We began with a 67-residue helical minibinder, lying against a helix of its target and reaching across to the neighbouring loop and strand. That target was an archaeal cytidyltransferase-like domain-containing protein. Every structure and binding outcome here was computed, and none was measured.

Target: MKRVCLGGTFDVLHAGHARLLDAALAAGERLVIGLASDKFAASRRPSGRELAPYGERERALRDWFASRGALDRVEIVSLAEEWGPAAEGADIDGIVVSEGTREAAARLNARRFARGLAVLEVVTVPHLLAADGLPVSASRIRAGEIDADGRQA

Starting binder: SAKILNEFQYQLVLILMFLLRELDSEGAKEEALKRLFAFMVREAKKKGMDTSDWKLEDLAEAVKELQ

Here is the predicted structure of the unmutated complex.
Amino acid sequence: MKRVCLGGTFDVLHAGHARLLDAALAAGERLVIGLASDKFAASRRPSGRELAPYGERERALRDWFASRGALDRVEIVSLAEEWGPAAEGADIDGIVVSEGTREAAARLNARRFARGLAVLEVVTVPHLLAADGLPVSASRIRAGEIDADGRQA
Amino acid sequence: SAKILNEFQYQLVLILMFLLRELDSEGAKEEALKRLFAFMVREAKKKGMDTSDWKLEDLAEAVKELQ
């Protein structure tokens, strides 16, 4: 595919995020990443814990791609809502999601289909399990249950 | 009955479910179902799938089973 998109908060980069980003690099020549704005990310979070600011989350993503020599393939755009302009573009060929976000891809594709746009190819990445058999997540890392690679802290 | 759906088929069933939720008339719902079925057959043929025994009614049934 020429262009694939993915979206998220990317609050604390962990091995599960790396699997998504690697799948996106394998699936598309260029990537469009919708990075949740601070306001949008906060509105979706039920926790009392603070999120890293947008600038820190963006820098971490840029550093991650730079470490793999892939930064020039990536465009990062801010998302104020679930469906960003990057995901609605006529030049987007696919979307990369986790198992937990498959329905979001289908909602986006339903909206695209209703508008006469091409349906995006959906690449679904299985959840990465930590050493204790539970999913790796940013909240577990912030709580000190596991490290960024899913190992017991 | 339980069905084994590949990821492609599952996504199309979900798409239909969300489309039908936003439509108000039976005519609009029927048109959306027909359009999506035609799209599904077309894309499946591109992927080398055999679609000769696929029926519109099976797509409609699959959406009901998800609800």

The binder's first helix made most of the contacts. Its Glu7, Tyr10 and Gln11 gathered around target Arg102, while its Leu14, Ile15, Phe18 and Leu19 covered the target helix around Ala106 and Ala110. From the binder's second helix, Arg35, Leu36 and Phe39 met target Phe113. All mutations were made in the binder.

## Positions 18 and 19

With Phe18Asn and Leu19Met included, the binder was predicted to underperform the starting design. Phe18 had covered target Glu103, Ala106 and Arg107, and Leu19 had met target Ala110 and Phe113. The mutant could not be placed reliably. A small amide probably replaced the broad ring poorly, though methionine may have shared the blame.

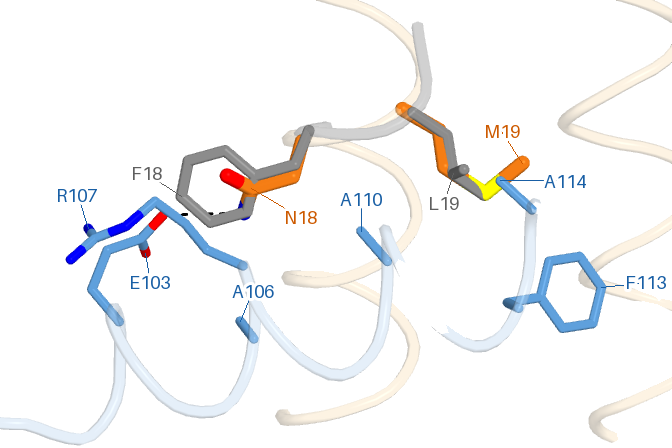
Phe18Asn and Leu19Met near target Ala106, Arg107 and Phe113, with old side chains gray, new ones orange and target residues blue. The close-ups each come from a single predicted structure, whose polar contacts are dashed; the text follows the consensus of the predictions, so the two can differ.

## Position 7

Following Glu7Ala, the target was predicted to be bound less well than by the starting design. Glu7 had formed a salt bridge with target Arg102 and a hydrogen bond to target Thr124. Alanine could offer neither, which may explain why no convincing arrangement emerged.

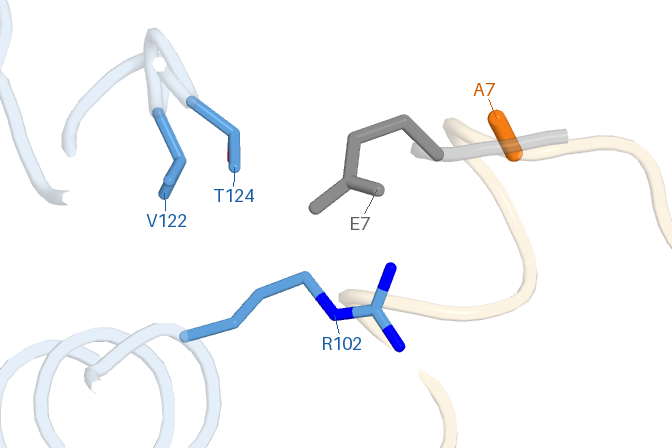
Glu7Ala beside target Arg102, Val122 and Thr124.

## Positions 11 and 18

As a result of Gln11Ile and Phe18Tyr, predicted affinity decreased. Gln11 had hydrogen-bonded to the backbone of target Arg102 and leaned on target Val122. Isoleucine could not make that bond, and tyrosine added a hydroxyl to a ring lying against the target helix. The mutant's placement was uncertain, and either change could have hurt.

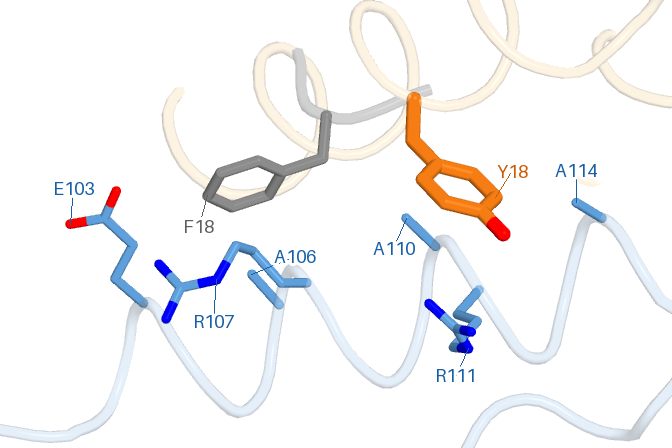
Phe18Tyr beside target Glu103, Ala106 and Arg107.

## Position 11

The Gln11Lys mutant showed reduced predicted binding, with no dependable binding geometry. Here the glutamine was replaced on its own. Plausibly its neutral amide suited the backbone of target Arg102, whereas lysine brought a positive charge near that arginine.

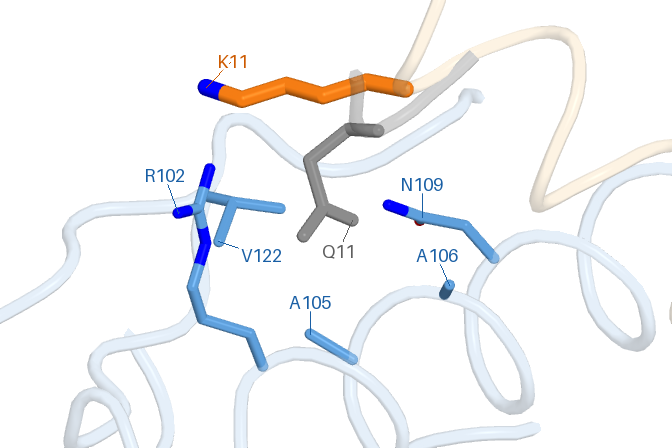
Gln11Lys among target Arg102, Ala105 and Val122.

## Positions 10 and 11

With Tyr10Glu and Gln11Ala in place, the binder was expected to trail the starting design, still the best design so far. The pair removed both a ring resting on target Arg102 and the hydrogen bond to its backbone. Either loss might have left the complex as poorly defined as it was.

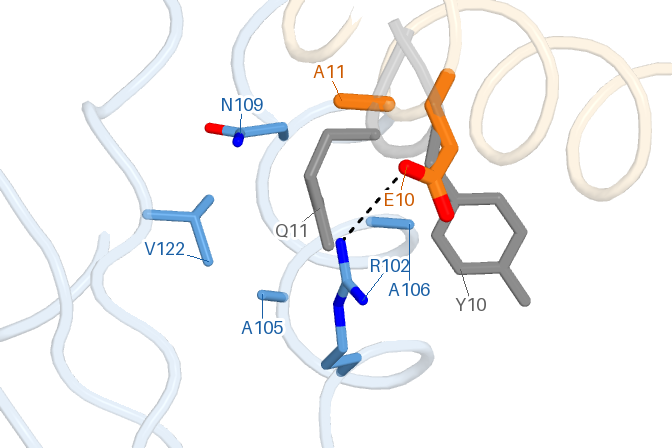
Tyr10Glu and Gln11Ala near target Arg102 and Val122.

## Positions 15 and 39

Following Ile15Thr and Phe39Tyr, the target was predicted to be bound better than by the starting design. Thr15 kept contact with target Asn109 and Ala110 but let go of Ala106. Tyr39 gave up target Phe113, stayed against target Val119 and added a hydrogen bond to its backbone. Loops often leave backbone groups free for a hydroxyl, so that bond may have helped, although neither mutation was tested alone. Both were carried forward.

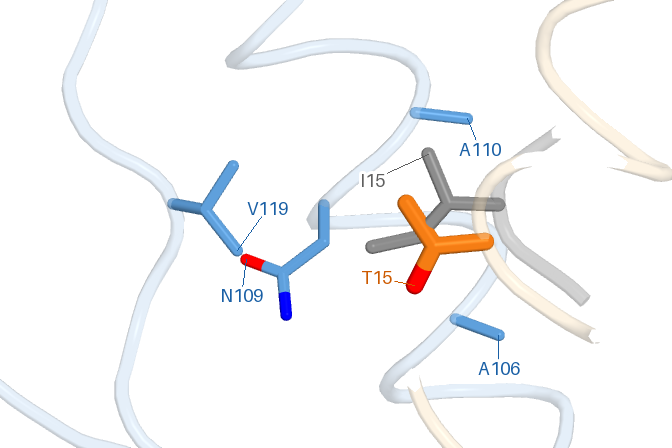
Ile15Thr beside target Ala106, Asn109 and Ala110.

## Positions 15 and 32

After Thr15Ile and Ala32Thr, predicted affinity held about level with the new best design. Isoleucine regained target Ala106, while binder position 32 lost a glancing contact with target Phe113. Unless the effects cancelled, threonine and isoleucine served similarly at position 15. Neither mutation was kept.

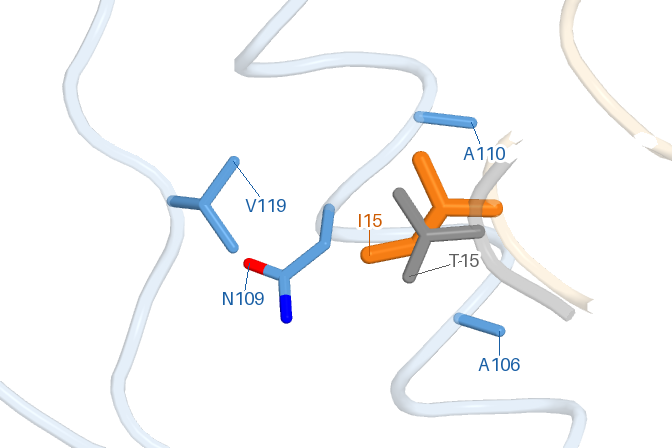
Thr15Ile beside target Ala106, Asn109 and Ala110.

## Positions 10 and 47

The mutant with Tyr10Met and Lys47Ile showed reduced computed binding. Methionine only grazed target Arg102, and isoleucine abolished the salt bridge from binder Lys47 to target Glu121. Binder Leu14 also slipped off target Ala106, so the cost may have been spread over several places.

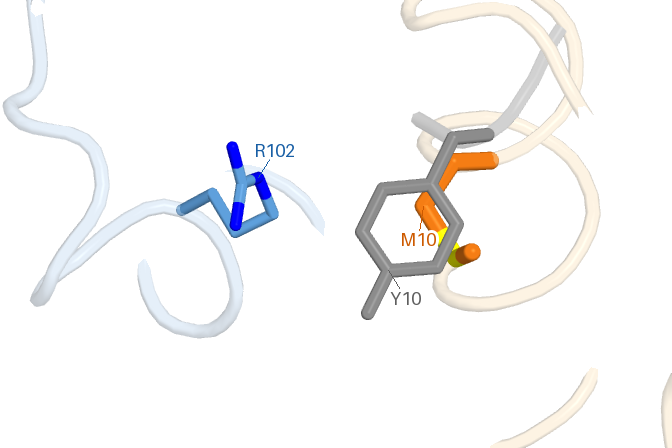
Tyr10Met beside target Arg102.

## Position 18

As long as Phe18Lys was included, the binder was predicted to fall far behind the best design so far, and it found no clear seat. The ring had spread over the target's small Ala106 and the flanking Glu103 and Arg107. Lysine probably covered that patch poorly while bringing like charges together.

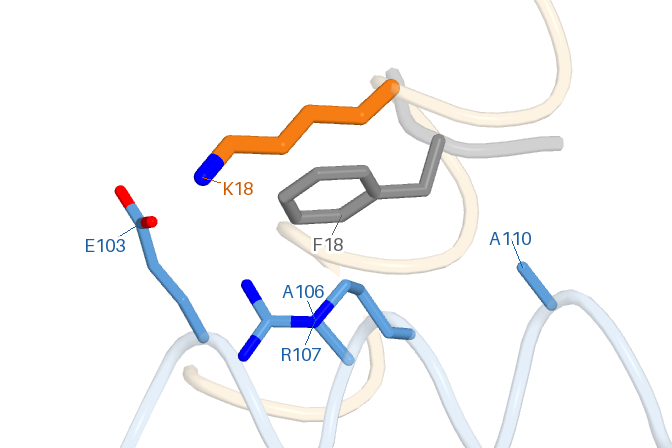
Phe18Lys, overlaid on the earlier design's pose, near target Glu103, Ala106 and Arg107.

## Positions 11 and 14

Following Gln11Asp and Leu14Arg, modelled binding was worse than for the best design so far. Asp11 stayed against target Val122 and traded the backbone hydrogen bond for a salt bridge with target Arg102. But Arg14 only brushed target Ala106, where leucine had nestled, and binder Glu7 lost its hydrogen bond to target Thr124. A new salt bridge apparently did not cover those losses.

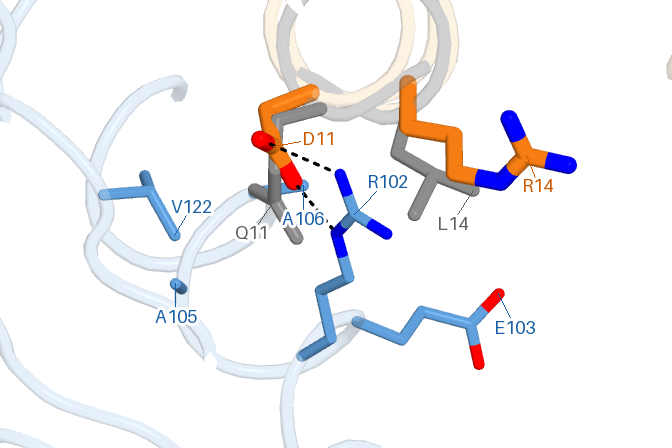
Gln11Asp and Leu14Arg near target Arg102, Ala106 and Val122.

## Position 15

As a result of Thr15Asp, predicted affinity dropped sharply, and no trustworthy complex emerged. Threonine had sat against target Asn109 and Ala110, as had isoleucine. Both were uncharged and branched, so the likely problem was the cost of stripping water from a carboxylate in that close fit.

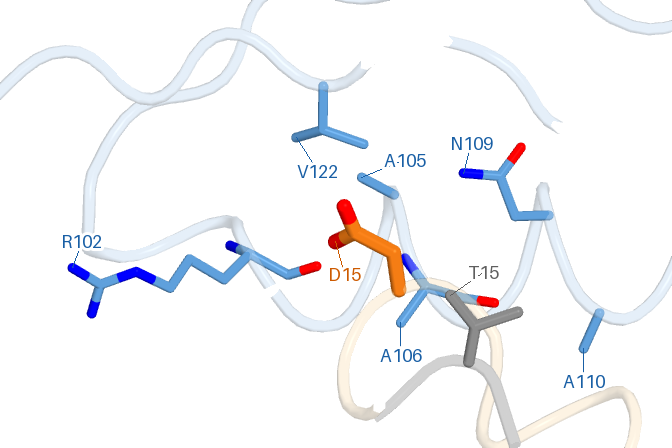
Thr15Asp, overlaid on the earlier design's pose, near target Ala106, Asn109 and Ala110.

## Positions 15 and 35

The mutant with Thr15His and Arg35Leu showed greatly reduced predicted binding and could not be positioned with confidence. Histidine may have been too bulky against target Asn109 and Ala110. Leucine also replaced an arginine that had lain on target Phe113, so the causes could not be separated.

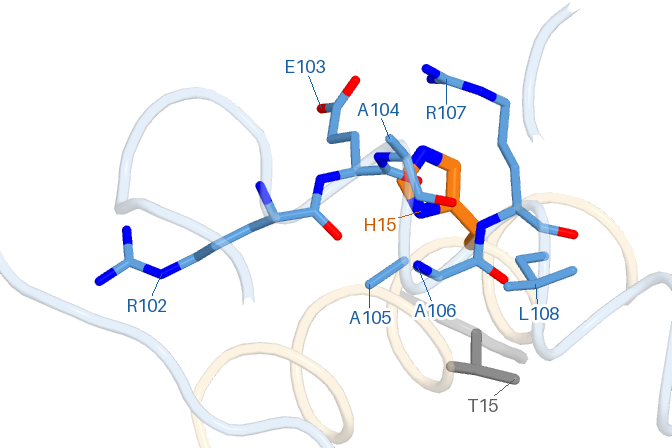
Thr15His, overlaid on the earlier design's pose, with target residues Arg102 through Leu108.

## Positions 33 and 63

With Leu33Glu and Val63Ala included, the binder was predicted to outbind the best design so far. These positions, in its second and third helices, made no lasting contact with the target before or after, so the contacts did not explain the gain. Both mutations were carried forward.

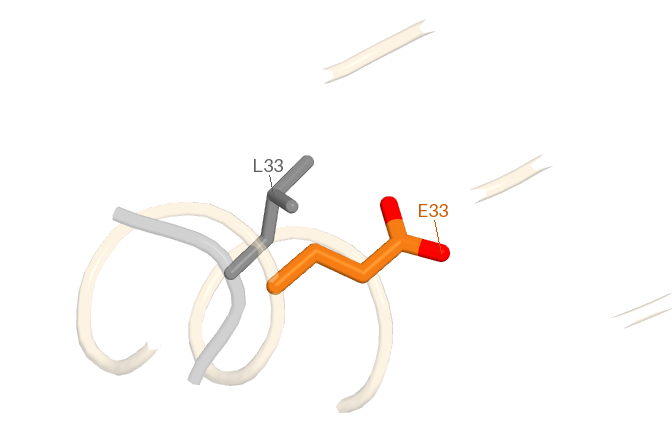
Leu33Glu, with no target residue near enough to draw.

## Positions 14 and 15

Following Leu14Trp and Thr15Tyr, the target was predicted to be bound far worse than by the new best design. By then Leu14 lay against target Arg102, Glu103 and Ala106, and Thr15 against target Asn109 and Ala110. The mutant had no reliable fit, perhaps because two large rings held the helices apart.

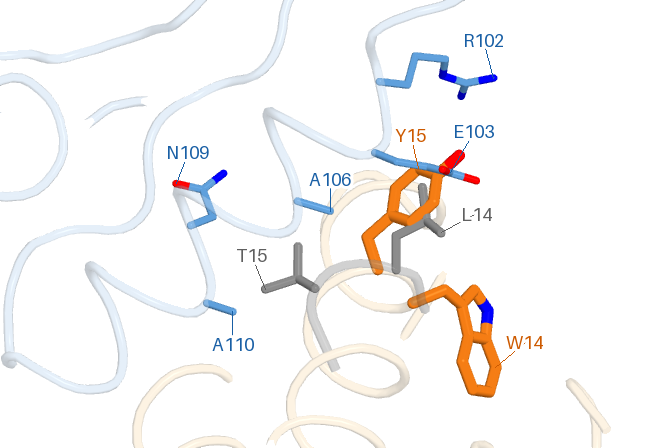
Leu14Trp and Thr15Tyr near target Arg102, Ala106 and Asn109.

## Position 12

As a result of Leu12Tyr, predicted affinity increased. Leucine at this first-helix position had made no consistent target contact, but the longer tyrosine reached Val119 in the target loop. That added packing seemingly outweighed losses elsewhere, as binder Glu7 left target Thr124 and binder Leu14 left target Glu103. Tyr12 was carried forward.

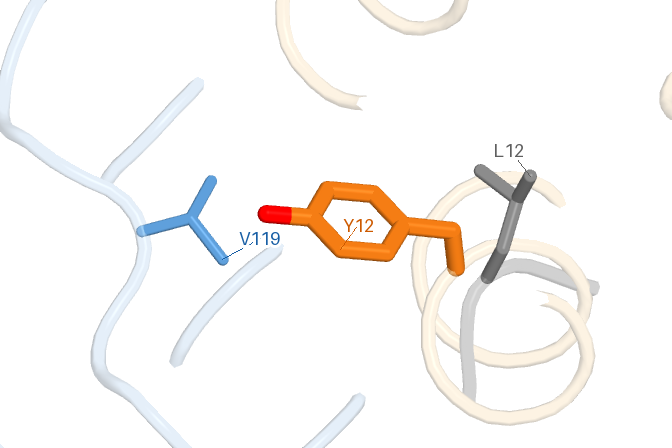
Leu12Tyr beside target Val119.

## Positions 14 and 36

The mutant with Leu14Met and Leu36Lys showed much weaker computed binding than the best design so far, and its position was unresolved. Leu14 had touched target Arg102, and Leu36 target Phe113. Putting a charge into the latter, hydrophobic contact was a plausible cause, but methionine could not be ruled out.

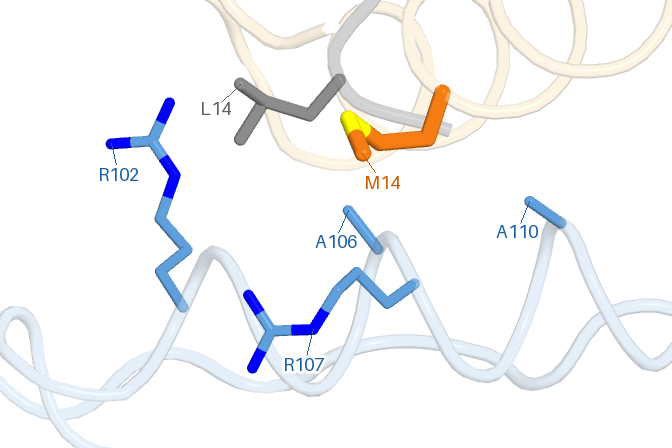
Leu14Met near target Arg102 and Ala106.

## Positions 12 and 47

With Tyr12Lys and Lys47Tyr present, the binder was expected to underperform the best design so far by a wide margin. Lys12 lost target Val119, and Tyr47 offered target Glu121 a hydrogen bond in place of a salt bridge. Binder Glu7 and Leu14 regained target Thr124 and Ala106, respectively, but this apparently fell well short of compensating.

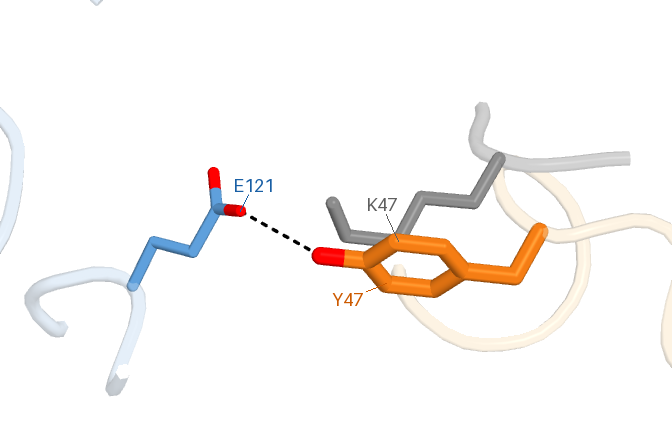
Lys47Tyr beside target Glu121.

## Positions 10 and 11 revisited

Following Tyr10Leu and Gln11Arg, the target was predicted to be bound less well than by the best design so far. Arg11 touched target Val119, Glu121 and Val122, forming a salt bridge with the glutamate, and binder Leu19 picked up target Ala110. Leu10, however, lost hold of target Arg102. The missing ring may have mattered more than the added contacts, though it was never removed alone.

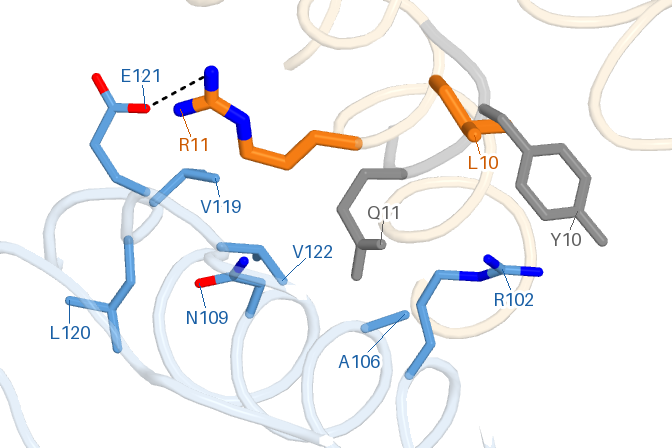
Tyr10Leu and Gln11Arg near target Arg102, Val119, Glu121 and Val122.

## What this target wants

The best design overall carried Leu12Tyr, Ile15Thr, Leu33Glu, Phe39Tyr and Val63Ala. It was predicted to bind far better than the start, with a confidently modelled interface.

Final binder: SAKILNEFQYQYVLTLMFLLRELDSEGAKEEAEKRLFAYMVREAKKKGMDTSDWKLEDLAEAAKELQ

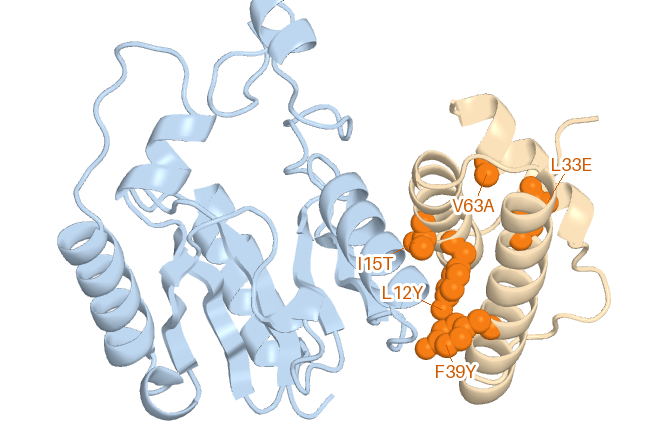
The final complex, with the target pale blue, the binder pale orange and side chains that differ from the start as orange spheres.

So what should you take away? Along the target helix, the predictions favored a close, largely hydrophobic fit: binder Phe18 over target Ala106, a compact, uncharged threonine or probably isoleucine at binder position 15, and binder Leu19, Arg35 and Leu36 around target Phe113. Around target Arg102, they favored the binder's acidic Glu7, aromatic Tyr10 and aliphatic Leu14, with its neutral Gln11 nearby on target Val122. Across the loop and strand, they favored binder tyrosines at 12 and 39 against target Val119, and a positive Lys47 opposite target Glu121. Binder Glu33 and Ala63 helped as a pair, for reasons the contacts did not reveal.

The predictions argued most directly against giving the binder aspartate at 15, lysine at 11 or 18, or alanine at 7. Paired mutations also cautioned against large rings at 14 and 15, lysine at 12 or 36, and trading established packing for an extra salt bridge.